Engineer: The target is a transcription regulator PadR N-terminal domain-containing protein: MKIENTKAQMRKGVLEYCILSILRDEDAYVAEILDTLKDAKLLVVEGTIYPLLTRLKNAGLLSYRWEESTSGPPRKYYGLTETGKLFLKELSSTWDDLHNAVTKVTTKKTKQDE

The starting minibinder is: SIDFSGMSEDELYLAVLPLLKEAYLAMKNGEMSEKEFVRFHEDLAKQIKYPYVAEFVFDLIYDELN

Folding the sequences together gives this model.
């Protein structure tokens, strides 16, 4: 019925995987997480990211520490916990399976694959 | 002193903004140490139903003033 609701639902399922993957590679401030998502064309508003980070932290997948800043008070610097790393491995495997299945179903076959 | 119970997300935003801005400026002016600022921020987050509001507001203040 409404295309924007459908688009939002499609994106929602992968956002956690993307955030955990960003933090696997390097600890980050929220602004850096948002910049990485923006550069990949996966735009996320602050009203979505902050509650999500809190939920992931409360689930034990992320932690933070207070880091000194050059120009102001200390800021929260997020990283992946050991539990978060294990969880991410499972999500990565699930994503690979899902990606392959969806691609197989949604990609037009050439005439020779009949 | 301030009772945050029952406040919505939007009401918390408005209530914590002046508190966090005052603390931010106090630290920059040398009136509050880094340890005191972290304690203030974490104590504030413990008092509110939506702790992420304090983090969001702080990041907005940080971006505005830097």
């Amino acid at each position: 019925m409404k295309i924007e609701n459908t688009k939002a639902q499609m994106r929602k399922g992968v956002l956690e995987y993307c955030i955990l993957s960003i933090l696997r590679d390097e600890d980050a401030y929220v602004a850096e997480i948002l910049d990485t998502l923006k550069d990949a064309k996966l735009l996320v508003v602050e009203g979505t990211i902050y509650p999500l980070l809190t939920r992931l932290k409360n689930a034990g997948l992320l932690s933070y520490r207070w880091e000194e800043s050059t120009s102001g008070p200390p800021r929260k610097y997020y990283g992946l916990t050991e539990t978060g790393k294990l969880f991410l491995k499972e999500l990565s495997s699930t994503w690979d399976d899902l990606h392959n299945a969806v691609t197989k179903v949604t990609t037009k076959k050439t005439k020779q694959d009949e | 002193s301030i009772d945050f119970s029952g406040m919505s997300e939007d009401e918390l935003y408005l209530a914590v903004l002046p508190l966090l801005k005052e603390a931010y400026l106090a630290m920059k002016n040398g009136e509050m140490s880094e340890k005191e600022f972290v304690r203030f921020h974490e104590d504030l987050a413990k008092q509110i139903k939506y702790p992420y509001v304090a983090e969001f507001v702080f990041d907005l203040i940080y971006d505005e003033l830097n």

Where do they meet?

Analyst: The binder's first two helices cover target Trp66 and the loop carrying Pro73 and Pro74. Its third helix runs past target Tyr50, Lys76 and Arg75. Every structure and outcome here is computed, and none is measured. Each trial alters the template, meaning the best design so far.

Engineer: What does aspartate in place of binder Glu55 do?

Analyst: It scores above the start and becomes the template. The shorter acid in helix 3 keeps the salt bridge to target Lys76 and packing on Tyr50, but loses a hydrogen bond to Tyr78. These contacts don't explain the gain.

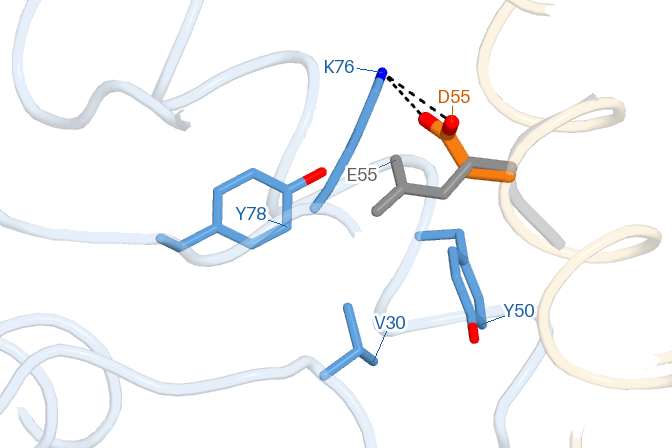
Aspartate in place of Glu55 near target Tyr50, Lys76 and Tyr78, with the old side chain gray, the new orange and target residues blue. Here and below, any dashes link polar atoms that lie close in one sampled model; the discussion ignores those that don't recur across predictions.

Engineer: And methionine in place of binder Tyr24, alanine in place of Glu42 and isoleucine in place of Tyr52?

Analyst: Predicted affinity falls. The binder shifts, with Met24 still on target Pro73 and Ile52 reaching target Val30 and Leu53. Ala42 gives up the hydrogen bond and packing with target Trp66, a plausible cost that this trial doesn't isolate.

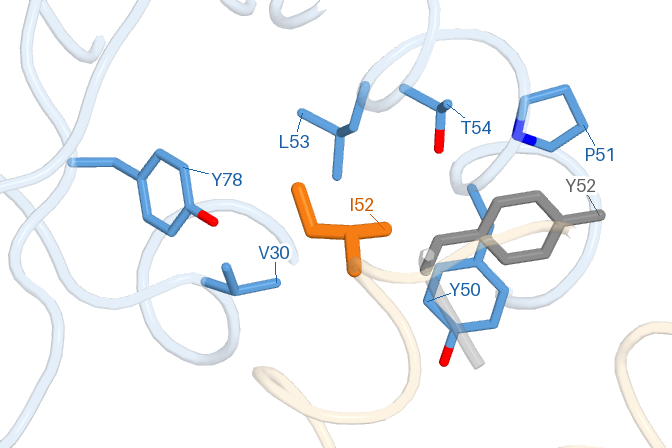
Isoleucine in place of Tyr52, near target Val30, Tyr50 and Leu53.

Engineer: What about phenylalanine in place of binder Tyr52?

Analyst: It scores about level, so the template stays. This helix 3 ring still lies against target Tyr50 and Pro51, though it leaves Thr54. The hydroxyl seems to add little.

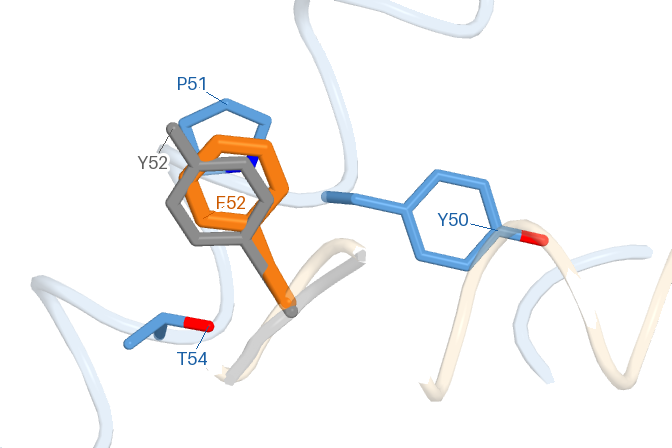
Phenylalanine in place of Tyr52, near target Tyr50, Pro51 and Thr54.

Engineer: Aspartate in place of Glu42, in the binder's second helix?

Analyst: That is inferior by the score, and no reliable complex emerges. The charge is unchanged, so the shorter chain may fail to reach target Trp66, glutamate's hydrogen-bond partner.

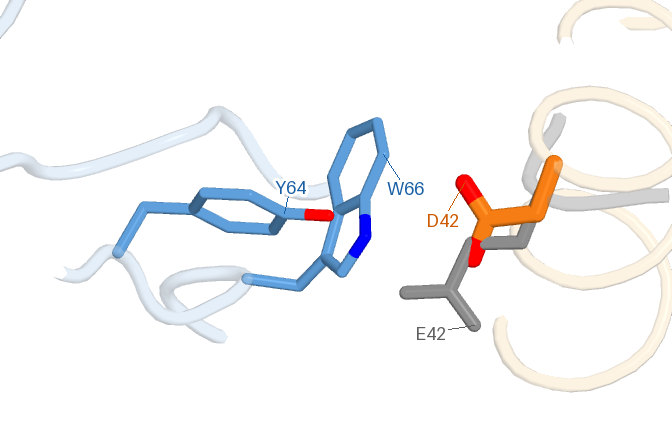
Aspartate in place of Glu42, beside target Tyr64 and Trp66.

Engineer: And serine in place of that same Glu42?

Analyst: Predicted affinity falls steeply, and the binder's placement is uncertain. Serine is shorter still and uncharged, so it probably supplies neither the bond nor the packing at target Trp66.

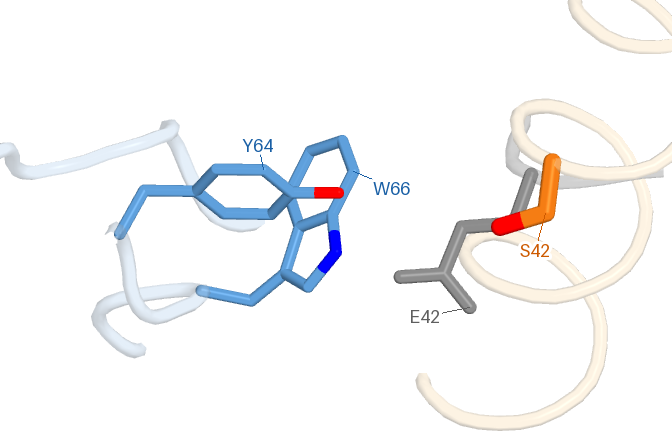
Serine in place of Glu42, beside target Tyr64 and Trp66.

Engineer: How about tryptophan in place of binder Tyr52, leucine in place of Asp55 and isoleucine in place of Phe58?

Analyst: The variant scores far below the template, with no dependable arrangement. Leucine cannot form the salt bridge to target Lys76, and Ile58 removes a ring that lay along target Pro73, Pro74 and Arg75. Tryptophan's bulk could also matter.

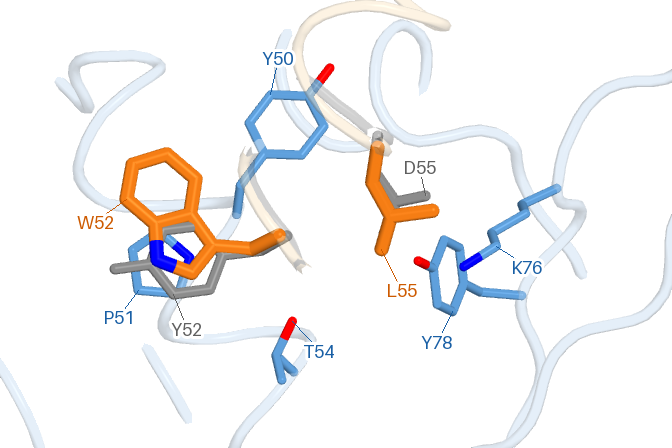
Leucine in place of Asp55 and tryptophan in place of Tyr52, overlaid on the earlier pose near target Tyr50 and Lys76.

Engineer: Glutamate in place of binder Val38?

Analyst: It is predicted to diminish binding greatly, and the docking is unresolved. Valine in helix 2 nestles against target Trp66 and Pro74, where burying a charge is likely costly.

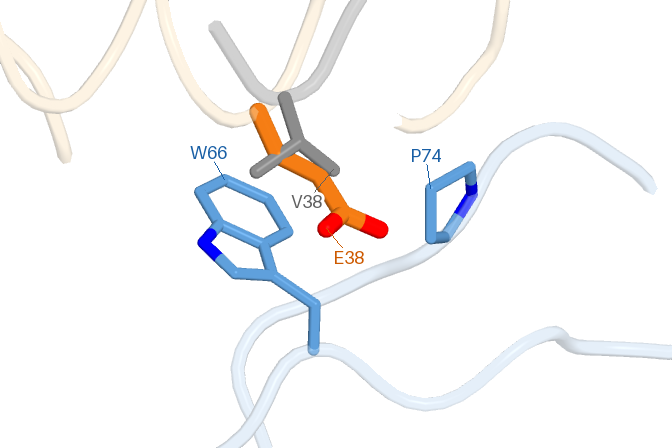
Glutamate in place of Val38, by target Trp66 and Pro74.

Engineer: What of arginine in place of binder Met27, methionine in place of Tyr52 and tryptophan in place of Asp59?

Analyst: The modelled interaction gets much weaker, leaving no trustworthy structure. Met27 had covered target Pro73 and Pro74, while Asp59 made a hydrogen bond to target Tyr50 and a salt bridge to Arg75. No single substitution can be blamed.

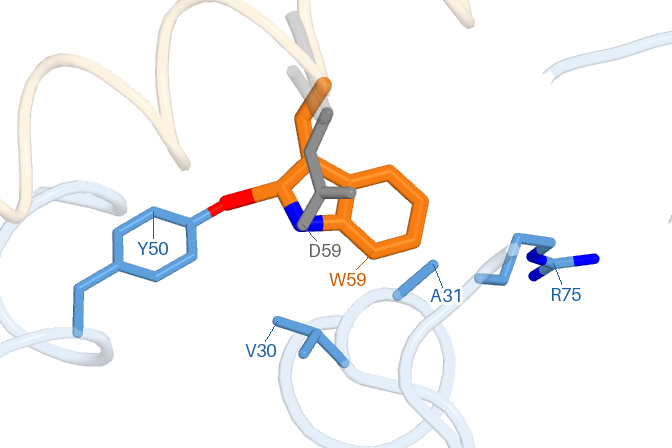
Tryptophan in place of Asp59, near target Tyr50 and Arg75.

Engineer: And isoleucine in place of binder Tyr52, alone?

Analyst: Predicted affinity rises, and this becomes the template. The binder shifts as position 52 trades target Tyr50 and Pro51 for Val30, Leu53 and Tyr78, a hydrophobic patch that plausibly suits isoleucine. The binder's own Tyr50 takes over the vacated pair. The earlier loss with Ile52 therefore probably came from Met24, Ala42 or both.

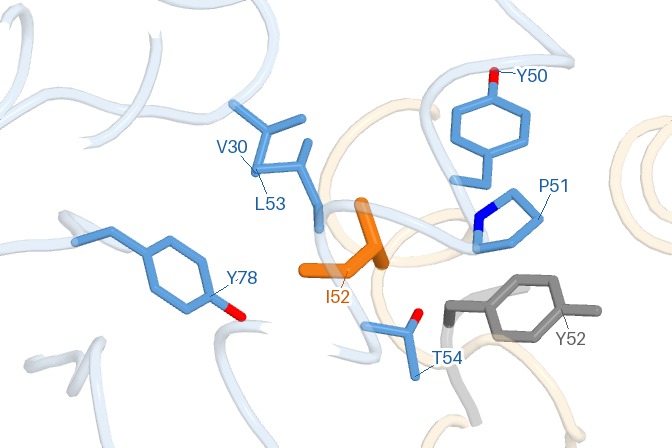
Isoleucine in place of Tyr52, near target Val30, Leu53 and Tyr78.

Engineer: Methionine in place of binder Lys28, with serine in place of Glu34?

Analyst: The pair is superior by the score, and both are carried forward. Met28 in helix 1 meets target Gly72. Ser34 in helix 2 replaces a like-charge encounter with target Glu68 by a hydrogen bond. Relief of that repulsion may help, but either substitution could be responsible.

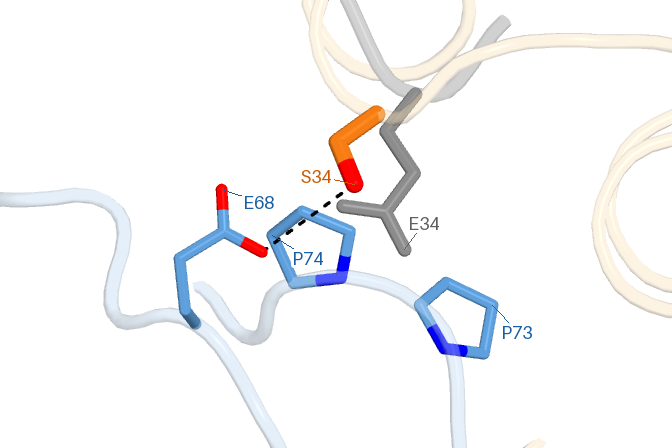
Serine in place of Glu34, near target Glu68, Pro73 and Pro74.

Engineer: Histidine in place of binder Phe56, with arginine in place of Leu60?

Analyst: That scores far below the template and yields no credible docking. In helix 3, Phe56 had touched target Val30, Ala31, Leu34, Glu46 and Tyr50, a largely nonpolar surface that may suit histidine less in this template. Leu60 had no regular target partner.

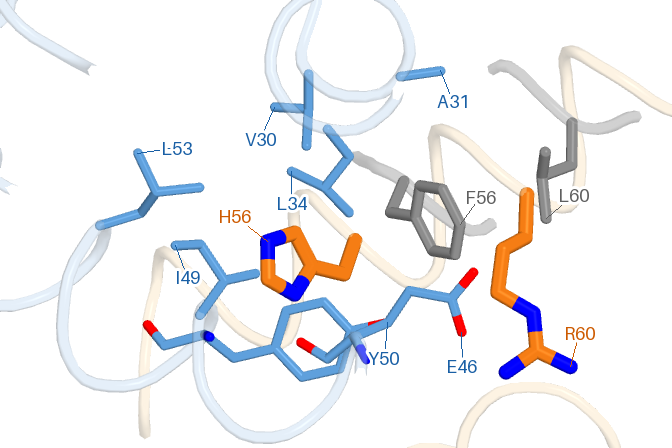
Histidine in place of Phe56 and arginine in place of Leu60, overlaid on the earlier pose near target Val30, Leu34 and Tyr50.

Engineer: What about leucine in place of both Phe37 and Asp63 on the binder?

Analyst: Predicted affinity is essentially unchanged, and neither is kept. Leu37 retains target Pro73 but loses Trp66, while Leu63 only grazes target Arg75, formerly a salt-bridge partner. Those contacts appear dispensable, unless the effects offset each other.

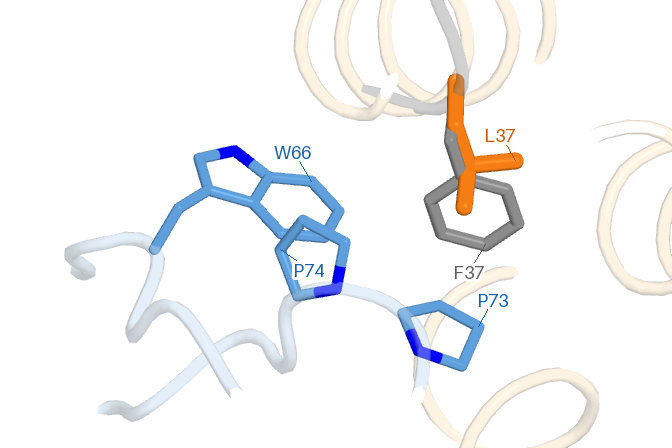
Leucine in place of Phe37, near target Trp66, Pro73 and Pro74.

Engineer: And histidine in place of binder Phe56 by itself?

Analyst: The modelled interaction gets weaker. Histidine gains a hydrogen bond to target Glu46 but leaves Val30, Ala31 and Leu34, apparently a poor trade here. The milder loss suggests that Arg60 added to the earlier damage.

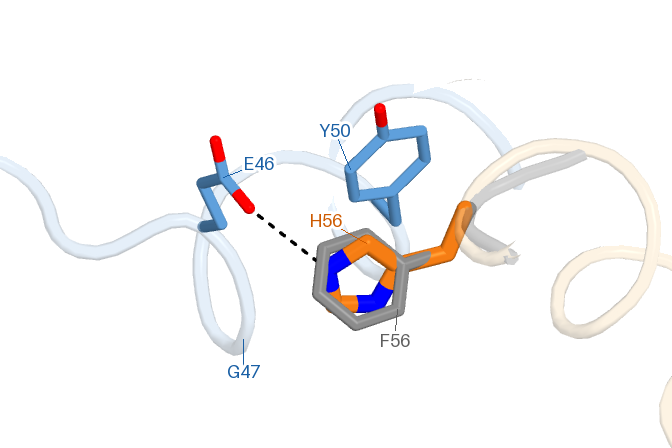
Histidine in place of Phe56 near target Glu46, Gly47 and Tyr50, with the old binder overlaid on the new pose.

Engineer: Lysine in place of binder Met28, with tyrosine in place of Val38?

Analyst: This is far inferior by the score, and the binder has no clear placement. Tyrosine may crowd valine's niche against target Trp66 and Pro74, though losing methionine from target Gly72 could contribute.

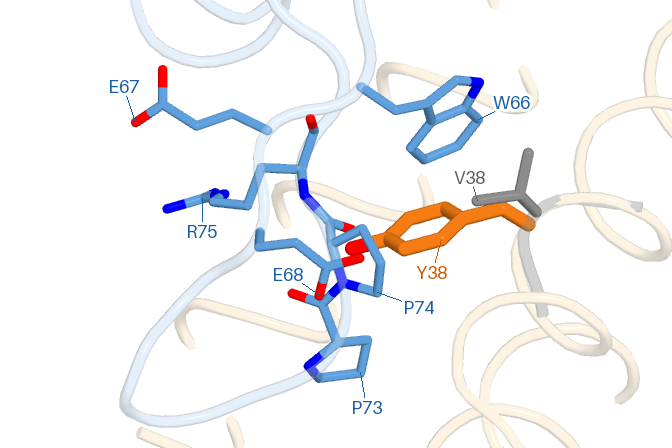
Tyrosine in place of Val38, overlaid on the earlier pose near target Trp66, Glu68 and Pro74.

Engineer: Aspartate in place of binder Arg39?

Analyst: It scores on a par with the template, which stays. Neither side chain at this helix 2 position consistently touches the target, which probably explains why reversing the charge is tolerated.

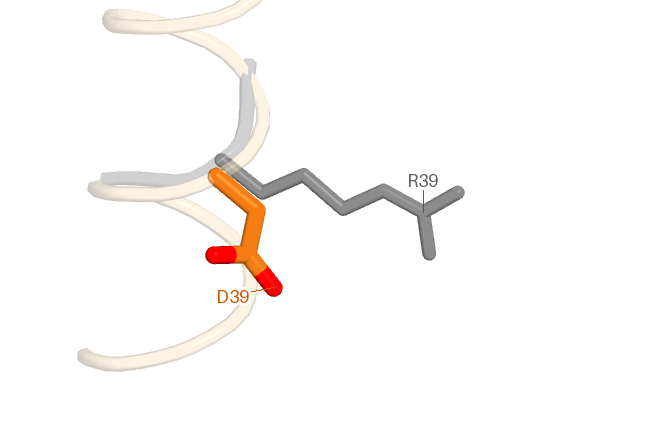
Aspartate in place of Arg39, with no target residue close enough to draw.

Engineer: How about lysine in place of Met28, histidine in place of Tyr50 and leucine in place of Glu64, all on the binder?

Analyst: Together they are predicted to diminish binding sharply. Lys28 trades packing on target Gly72 for a hydrogen bond to the Ser71 backbone. His50, in a binder loop, lets go of target Tyr50 and Pro51, and position 64 stays off the interface. Lost packing is a possible cause, though the effects aren't separated.

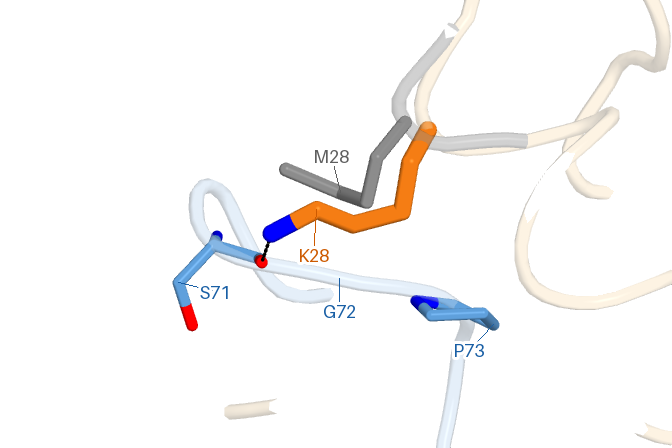
Lysine in place of Met28, near target Ser71, Gly72 and Pro73.

Engineer: And valine in place of binder Met27, tyrosine in place of Ile52 and histidine in place of Phe56?

Analyst: The combination is predicted to boost binding and becomes the template. The binder shifts again. Val27 keeps target Pro73, Tyr52 lies on target Tyr50 and Pro51, and His56 meets target Glu46 and Tyr50. Binder Asp59 regains its hydrogen bond to target Tyr50. Since His56 alone scores lower, its effect seems to depend on its companions, but none earns individual credit.

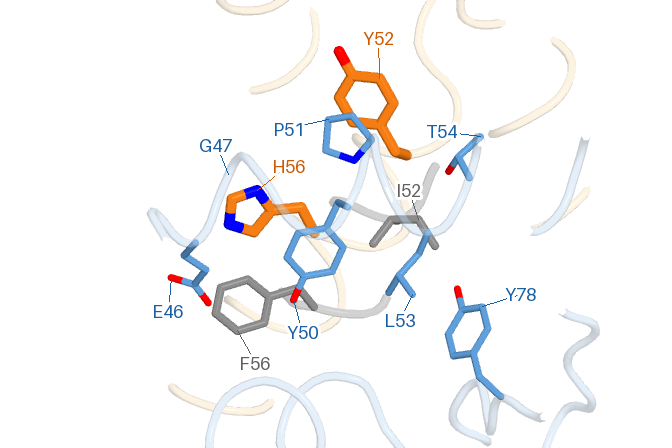
Histidine in place of Phe56 and tyrosine in place of Ile52, near target Glu46, Tyr50 and Pro51.

Engineer: Which design is best overall?

Analyst: That one, which scores far above the start and has a confidently predicted interface. It differs from the start by Val27, Met28, Ser34, Asp55 and His56: SIDFSGMSEDELYLAVLPLLKEAYLAVMNGEMSSKEFVRFHEDLAKQIKYPYVADHVFDLIYDELN

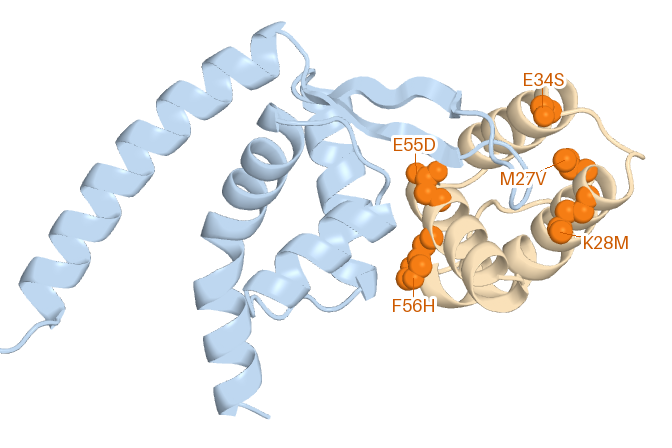
The final complex, with the target pale blue, the binder pale orange and side chains that differ from the start as orange spheres.

Engineer: So what does this target want from a binder?

Analyst: The clearest preferences are around target Trp66. The predictions favor a compact hydrophobic residue at binder position 38, and glutamate at 42, with the reach to accept a hydrogen bond. Nonpolar or aromatic side chains at 24, 27, 37 and 58 cover target Pro73. A neutral serine at 34, facing target Glu68, is favored together with Met28.

Around target Tyr50, the best model has binder Asp55 pairing with target Lys76 and binder Asp59 bonding to the tyrosine. Positions 52 and 56 are best judged together: isoleucine with phenylalanine suits one orientation, and tyrosine with histidine, alongside Val27, suits another.

The predictions argue against shortening Glu42 or putting an acid at 38. Less directly, they also disfavor a bulky ring at 38 and arginine at 60.